Client: The target is the DUF600 domain-containing protein from Alteromonadales.

Target sequence: MTTNSQIPQQLGQYLYQQINGDWSKAMLVIDCQHDEVITCQAFYEKEADETQHPIAVSDHIIDLFKTLFDSAIQNQPENWQRAIFNLTRQGNFSIAFDKENNDENQ

Starting nanobody sequence: EVQLVESGGGLVQAGGSLRLSCAASGSTDNIYNMRWYRQAPGKQRELVASINLLDFIDYVDSVKGRFTISRDNAENTLYLQMNSLKPEDTAVYYCWDKDGFFGGREYWGQGTQVTVSS

The predicted pose of the binder on its target:
Amino acid sequence: MTTNSQIPQQLGQYLYQQINGDWSKAMLVIDCQHDEVITCQAFYEKEADETQHPIAVSDHIIDLFKTLFDSAIQNQPENWQRAIFNLTRQGNFSIAFDKENNDENQ
Amino acid sequence: EVQLVESGGGLVQAGGSLRLSCAASGSTDNIYNMRWYRQAPGKQRELVASINLLDFIDYVDSVKGRFTISRDNAENTLYLQMNSLKPEDTAVYYCWDKDGFFGGREYWGQGTQVTVSS
């Protein structure tokens, strides 16, 4: 049984398993406010075109990504609102973070 | 920051085996793109083996069937099992990692010497 201590690998495995056919890259995007998940969506792009195609996101995957998001905030504390997990078909990944714009709602 | 430290190198007779280790420390939650490189005297550094996020593995042709890359995520350690060693495998072996977070930083170990005698 694979342990859950390796969240990026589990997210990547999920995305890889959900996509059939020709594809070049996939992404998983989580939006959070004040410790709550607002949305969590996933997409892939086919190799021949750049049109985005949805990937179903299970509650388990949302929980894993939220955990990773919270952990990353501890390492570089900012007012992060969004995380984007990117995966290529070749198995390369990156995770980017976007900041919350608090001034728009004050 | 990630620090990589290689160990397990040494002097071995041709046909022998060695197991290299690369221990990672620091901010290690993101160490999934890892490679072994080697550099023989007078030659350019070359890729030997790689493993990525999905455990996809690749080897340079000259080591296929003899070397095995693996990792232990619980110990944050990358391994290279080297069997059927040849004098041509003599080199300094380096561990490499690319962090997937915050723009992706590359890290190199200091290297460990492998010497294969006839």
């Amino acid at each position: 049984m694979t342990t859950n201590s390796q969240i990026p690998q589990q997210l990547g495995q999920y995305l890889y398993q959900q996509i059939n056919g020709d594809w070049s890259k996939a992404m998983l995007v989580i939006d959070c406010q004040h410790d709550e998940v607002i949305t969590c969506q996933a997409f892939y792009e086919k190799e021949a075109d750049e049109t985005q195609h949805p990937i179903a996101v299970s509650d388990h995957i949302i929980d894993l990504f939220k955990t990773l998001f919270d952990s990353a905030i501890q390492n570089q504390p900012e007012n992060w609102q969004r995380a984007i997990f990117n995966l290529t078909r070749q198995g390369n990944f990156s995770i980017a973070f976007d900041k919350e714009n608090n001034d728009e709602n004050q | 920051e990630v620090q990589l430290v290689e160990s397990g190198g040494g002097l071995v007779q041709a046909g022998g085996s060695l197991r290299l280790s690369c221990a990672a420390s620091g901010s290690t939650d993101n160490i999934y793109n890892m490679r072994w490189y080697r550099q023989a005297p007078g030659k350019q550094r070359e890729l030997v083996a790689s493993i990525n996020l999905l455990d996809f593995i690749d080897y340079v042709d000259s080591v296929k069937g003899r070397f095995t890359i693996s990792r232990d995520n619980a110990e944050n350690t990358l391994y290279l099992q080297m069997n059927s060693l040849k004098p041509e495998d003599t080199a300094v072996y380096y561990c490499w990692d690319k962090d997937g977070f915050f723009g992706g930083r590359e890290y190199w170990g200091q290297g460990t010497q492998v010497t294969v005698s006839s």

Consultant: All structures and binding outcomes discussed here are computed predictions, not measurements.

Client: Numbering each chain sequentially, what does Y32W+G100E do in the nanobody?

Consultant: Predicted binding is stronger, and this mutant becomes the parent sequence. In CDR1, Trp32 keeps the tyrosine's contacts with target Pro8 and Phe93, adds Gln9 and hydrogen-bonds to the Ser5 backbone. In CDR3, Glu100 retains a backbone hydrogen bond with target Ile95 and now lies against Phe93 and Ser94. Binder Phe102 gains target Ala72 but loses its own bond to Ile95. Both larger side chains cover more surface, so either could be responsible.

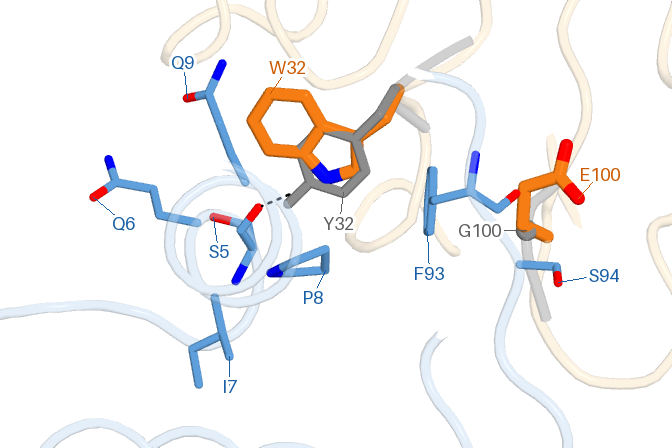
Y32W+G100E near target Ser5, Pro8, Phe93 and Ser94, with old side chains gray, new ones orange and target residues blue. In every panel, a dashed line is a polar contact in that particular model; the text counts only contacts that most of the models share.

Client: What about F102L?

Consultant: It is predicted to be harmful. Binder Phe102 rests against target Ala72, Gln76 and Phe97, whereas leucine finds no lasting contact, perhaps for lack of reach. The hydrogen bond from binder Asp55 to target Gln9 also disappears.

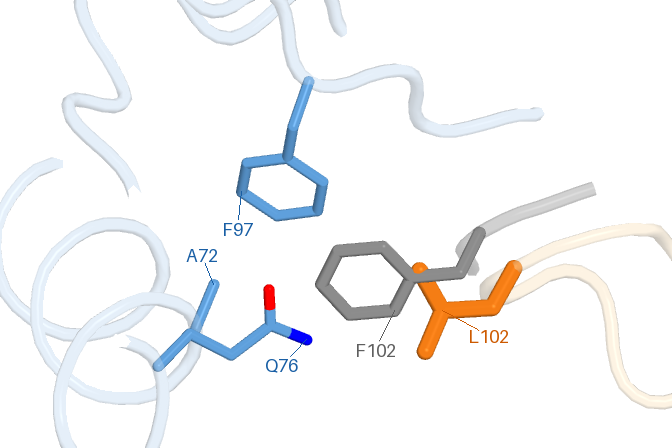
F102L beside target Ala72, Gln76 and Phe97.

Client: How does N30G fare in CDR1?

Consultant: Predicted binding is essentially unchanged, so the parent sequence stays. Binder Asn30 has no stable contact to lose, and glycine only grazes target Phe93.

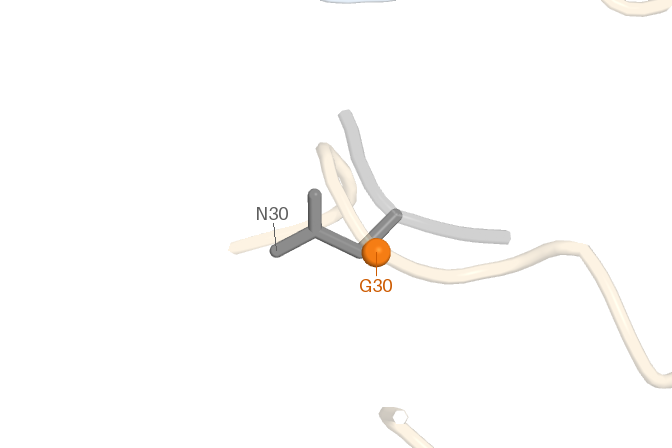
N30G, with no target residue near enough to be drawn.

Client: And F56V, in CDR2?

Consultant: That gives a large predicted loss. Binder Phe56 sits against target Tyr16 and Gln90, and with valine the nanobody has no reliable placement. A short, branched side chain probably cannot replace the ring's broad contact with that tyrosine.

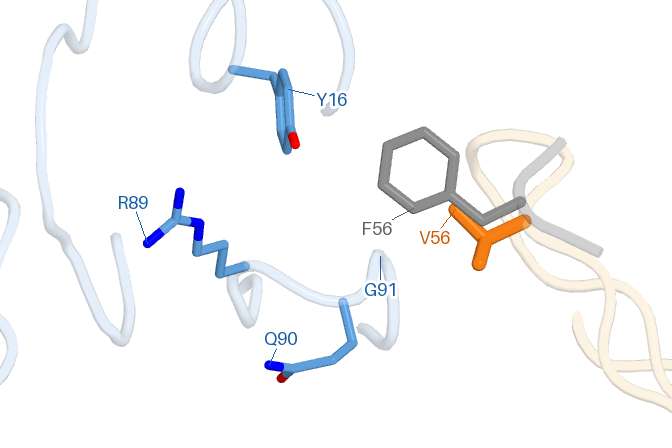
F56V with target Tyr16, Arg89, Gln90 and Gly91.

Client: What happens with D29F+L53I?

Consultant: The modelled interface deteriorates. Binder Asp29 leans on target Ser5, which Phe29 merely brushes. In CDR2, Ile53 preserves leucine's contacts with target Pro8, Gln9 and Phe93, including the backbone hydrogen bond to Gln9. Binder Trp32 gains target Gln6, and binder Asn73 bonds to target Gln9. An exposed ring at position 29 may be the cost, but neither edit is isolated.

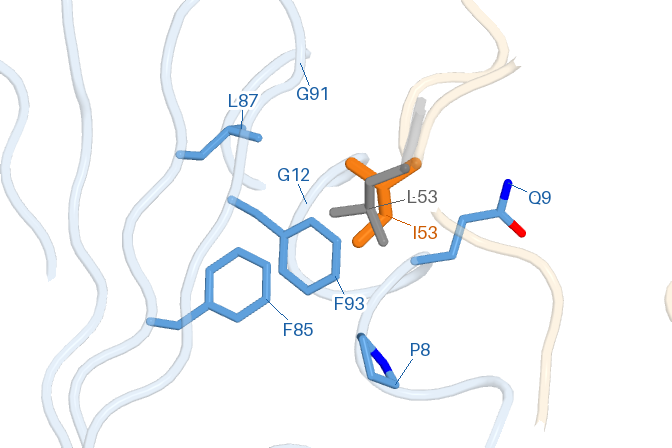
L53I among target Pro8, Gln9, Phe85 and Phe93.

Client: How does I31F+L53I+F56I+E100Q compare?

Consultant: Predicted binding is much weaker, with no trustworthy arrangement from which to read new contacts. In the parent sequence, Ile31 has no regular partner, while Leu53, Phe56 and Glu100 all meet the target. Losing the ring against target Tyr16 is a reasonable suspect given F56V, though the other edits may contribute.

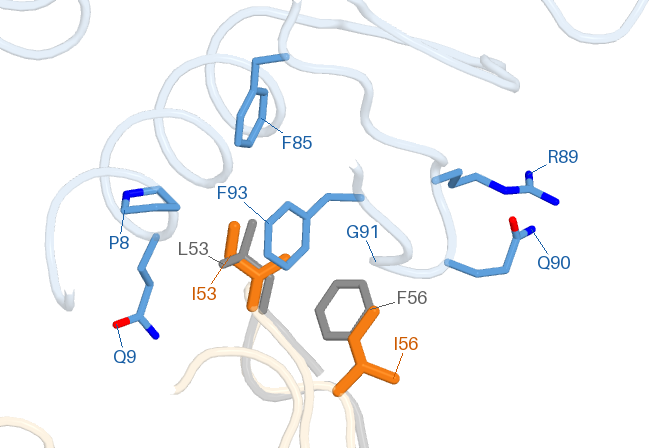
L53I+F56I near target Pro8, Gln9, Gln90 and Phe93.

Client: What does N33I do?

Consultant: It is computed to be highly unfavorable. Binder Asn33 holds no persistent target contact in the parent sequence, yet the mutant cannot be placed with confidence, so contacts do not explain this. The small polar residue might support the shape of CDR1.

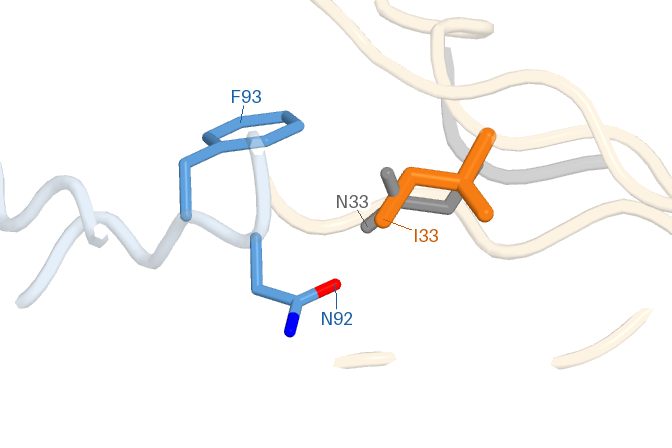
N33I beside target Asn92 and Phe93.

Client: And W32I+N52K+L53R+F102T?

Consultant: The predicted loss is large, and the binding geometry becomes uncertain. In the parent sequence, Trp32 and Leu53 cover target Pro8 and Phe93, binder Asn52 hydrogen-bonds to the backbone of target Gln90 and Gly91, and binder Phe102 meets target Phe97. Long, positively charged side chains plausibly fit poorly where CDR2 lies so close, but no single edit can be blamed.

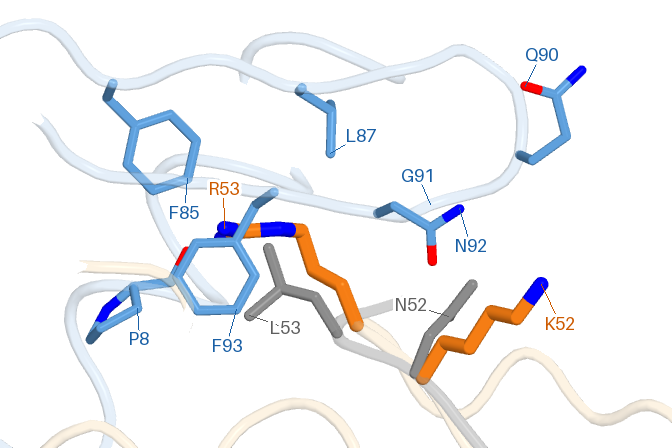
N52K+L53R laid onto the parent sequence's pose, near target Pro8, Gln90, Gly91 and Phe93.

Client: What comes of D29S+W32F+L53V+F102H?

Consultant: The modelled interface deteriorates sharply. Binder Phe32 and Val53 still cover target Pro8, Gln9 and Phe93, but without their predecessors' hydrogen bonds. Binder Ser29 lets go of target Ser5, and His102 only skims target Gln76. Binder Asp55 and Glu100 lose their hydrogen bonds too, although Asn73 gains one to target Gln9. Covering the central patch is apparently not enough.

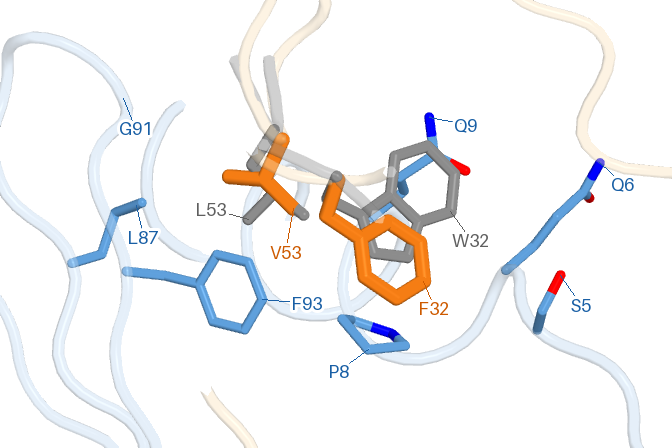
W32F+L53V with target Ser5, Pro8, Gln9 and Phe93.

Client: What about D29F+N30G+I31F+L53I?

Consultant: This is a predicted gain, and all four edits enter the parent sequence. Binder position 29 leaves target Ser5 and sets its new ring against Leu68, Ser71 and Ala72 on a target helix. Gly30 brushes target Ser5, Phe31 has no firm contact, and Ile53 adds target Phe85. Binder Thr28 bonds to target Asn75, while Leu54 loses target Gly12. Since D29F+L53I alone is computed to be unfavorable, the neighboring edits seem to matter, perhaps because flexible glycine lets the ring reach the helix.

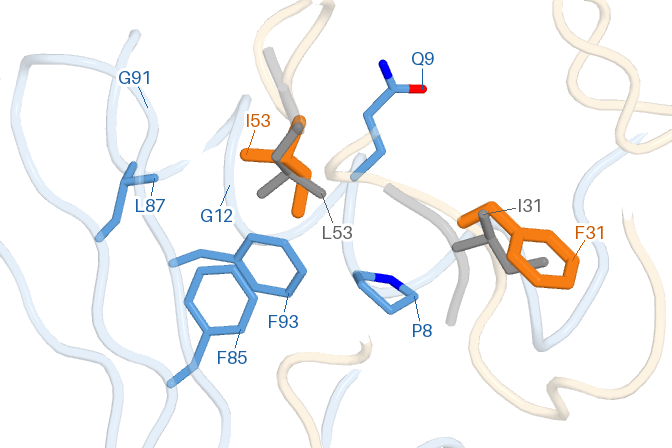
I31F+L53I, with target Pro8, Gln9, Phe85 and Phe93 drawn.

Client: How does F29H fare?

Consultant: It is predicted to be harmless but no advance, so Phe29 stays. Histidine trades the hold on the helix for glancing contacts with target Asn4, Ser5, Pro8 and Leu68, and binder Thr28 loses its hydrogen bond. Binder Phe101 picks up target Ala72, which may compensate.

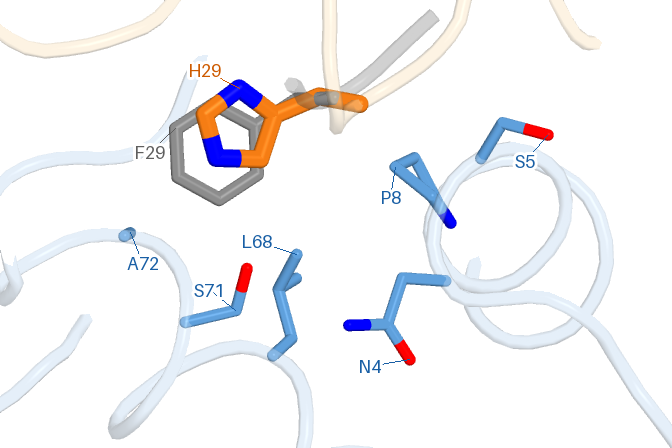
F29H near target Ser5, Pro8, Leu68, Ser71 and Ala72.

Client: And F29I+E100Q?

Consultant: Predicted binding is far weaker. Binder Ile29 keeps target Leu68 and reaches Ile95, but gives up Ser71 and Ala72. Gln100 retains glutamate's contacts and adds target Ser94. Meanwhile binder Phe101 leaves target Pro8 and Ile95 and gains Ala72. Either this rearranged packing or the lost negative charge could be responsible.

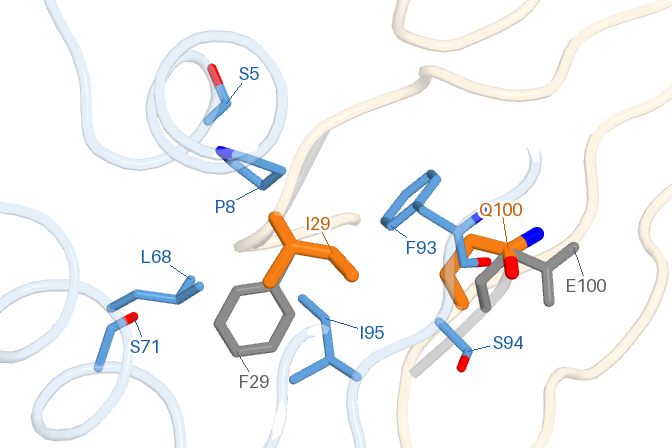
F29I+E100Q with target Leu68, Ser71, Phe93, Ser94 and Ile95.

Client: What is the effect of W32R+F56I?

Consultant: The pair is predicted to be very harmful, leaving no dependable model of the complex. It removes binder Trp32 from target Pro8, Gln9 and Phe93, and binder Phe56 from target Tyr16 and Gln90. Arginine and isoleucine probably substitute poorly for those flat rings, though their effects cannot be separated.

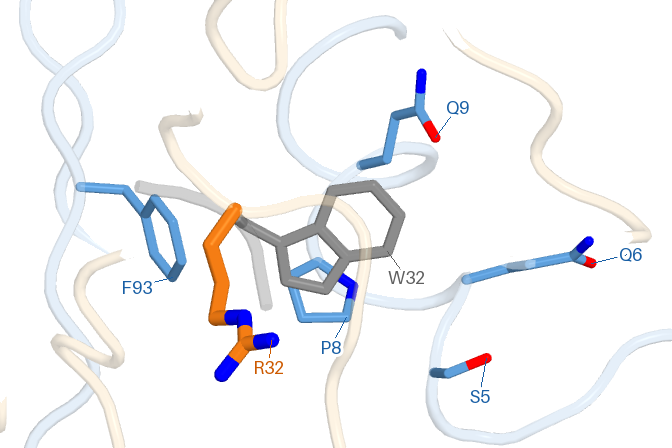
W32R beside target Ser5, Gln6, Pro8, Gln9 and Phe93.

Client: How about G30N+F101L?

Consultant: A large predicted loss follows. Binder Phe101 spans target Pro8, Phe93 and Ile95, while leucine reaches only Ile95. Asn30 drops glycine's faint contact with target Ser5, and binder Thr28 loses its hydrogen bond, although Trp32 and Leu54 gain packing against target Ser5 and Gly12, respectively. Reduced hydrophobic coverage and a less flexible CDR1 are both plausible causes.

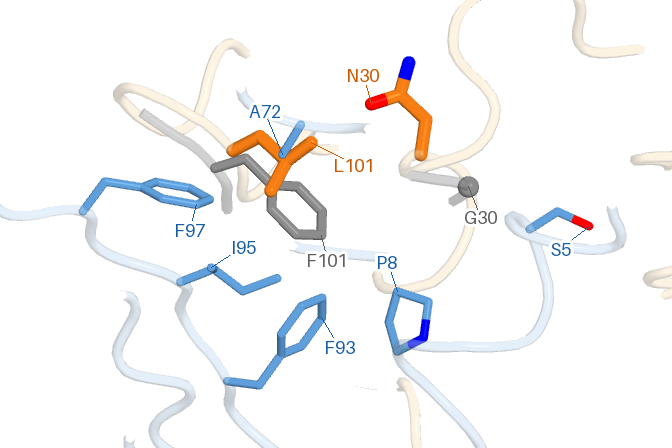
G30N+F101L near target Ser5, Pro8, Phe93 and Ile95.

Client: What does I53P+L54I give?

Consultant: It is computed to be strongly unfavorable, and the nanobody's position is unresolved. Binder Ile53 normally nestles against target Pro8, Phe85 and Phe93 and makes a backbone hydrogen bond to Gln9, while Leu54 meets target Tyr16, Leu87 and Gly91. Proline lacks a backbone amide hydrogen and isoleucine branches near the backbone, so either might distort CDR2.

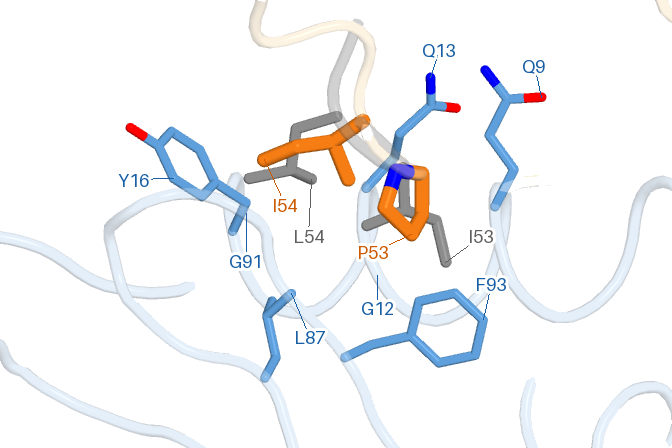
I53P+L54I with target Gln9, Tyr16, Leu87, Gly91 and Phe93.

Client: And F102D?

Consultant: The modelled interface improves, and Asp102 joins the parent sequence. The contacts do not explain why. Binder Phe102 touches target Ala72, Gln76, Trp80 and Phe97, whereas aspartate has no consistent partner. Binder Glu100 regains target Ser94 but loses its backbone bond to Ile95. With binder Phe29 now on the nearby target helix, position 102 may be free to face water, which suits aspartate. The predicted loss with F102L comes from a parent sequence without that support.

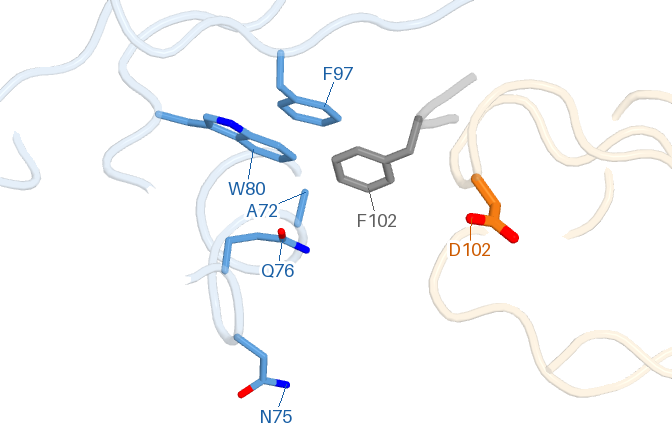
F102D beside target Ala72, Gln76, Trp80 and Phe97.

Client: What happens with F29L+L54M+D55Y+F101W?

Consultant: Predicted binding is much weaker, with no convincing bound arrangement. The edits replace binder Phe29 on the target helix, Leu54 against target Gly12, Gln13 and Tyr16, Asp55 with its hydrogen bond to target Gln9, and Phe101 on the hydrophobic patch. The bulkier tyrosine and tryptophan may crowd the interface, but the cause is not isolated.

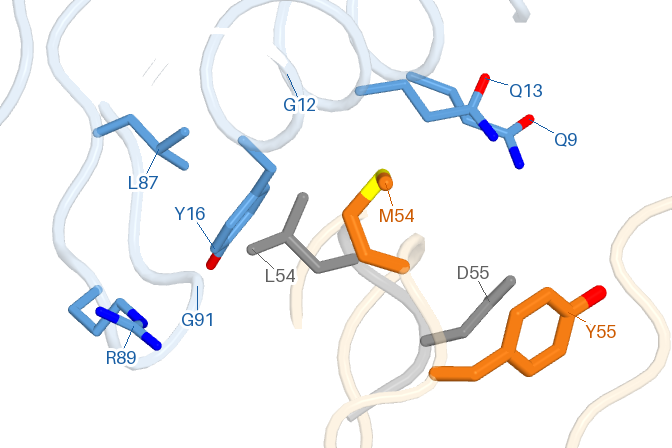
L54M+D55Y near target Gln9, Gly12, Gln13 and Tyr16.

Client: How does F101S compare?

Consultant: It is predicted to be harmful. Binder Phe101 bridges target Pro8, Leu68, Phe93 and Ile95, and small, polar serine holds none of them. Binder Phe29 leaves target Ser71 and reaches Ile95 and Phe97, perhaps partly filling the gap.

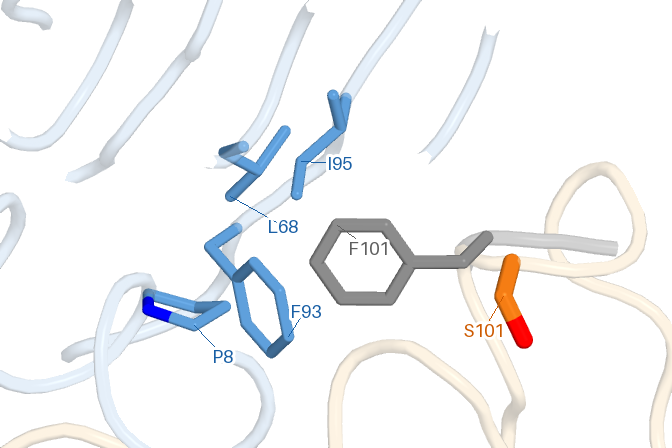
F101S with target Pro8, Leu68, Phe93 and Ile95.

Client: Which design is best overall?

Consultant: The mutant carrying D29F+N30G+I31F+Y32W+L53I+G100E+F102D. Its predicted binding is far stronger than the starting nanobody's, and its interface is modelled with confidence.

Final sequence: EVQLVESGGGLVQAGGSLRLSCAASGSTFGFWNMRWYRQAPGKQRELVASINILDFIDYVDSVKGRFTISRDNAENTLYLQMNSLKPEDTAVYYCWDKDEFDGGREYWGQGTQVTVSS

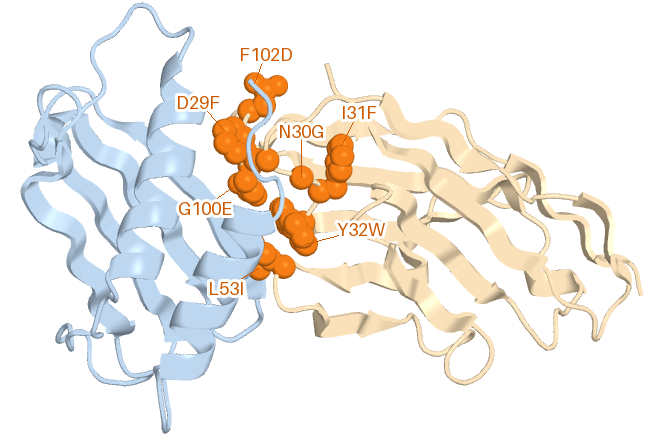
The whole final complex, with the target pale blue, the binder pale orange and side chains that differ from the start as orange spheres.

Client: So what does this target want from a binder?

Consultant: The predictions favor hydrophobic cover over target Pro8 and Phe93, supplied by binder Trp32, isoleucine or leucine at 53, and Phe101, which also reaches target Leu68 and Ile95. Against target Tyr16 they favor binder Leu54 and an aromatic ring at 56. Hydrogen bonds border this packing, from binder Trp32 to the target Ser5 backbone, Asn52 to the target Gln90 and Gly91 backbone, and Asp55 to target Gln9. Binder Glu100 lies along the target strand, though its contribution is never isolated.

Other preferences depend on context. Binder Phe29 reaches the helix around target Leu68 when Gly30 and Phe31 accompany it, and histidine does about as well. In that setting, aspartate is favored over phenylalanine at 102.

The predictions argue most directly against valine at binder position 56, serine at 101 and isoleucine at 33. From combined edits, and so with less certainty, they also discourage positive charges at 32, 52 and 53, and proline at 53.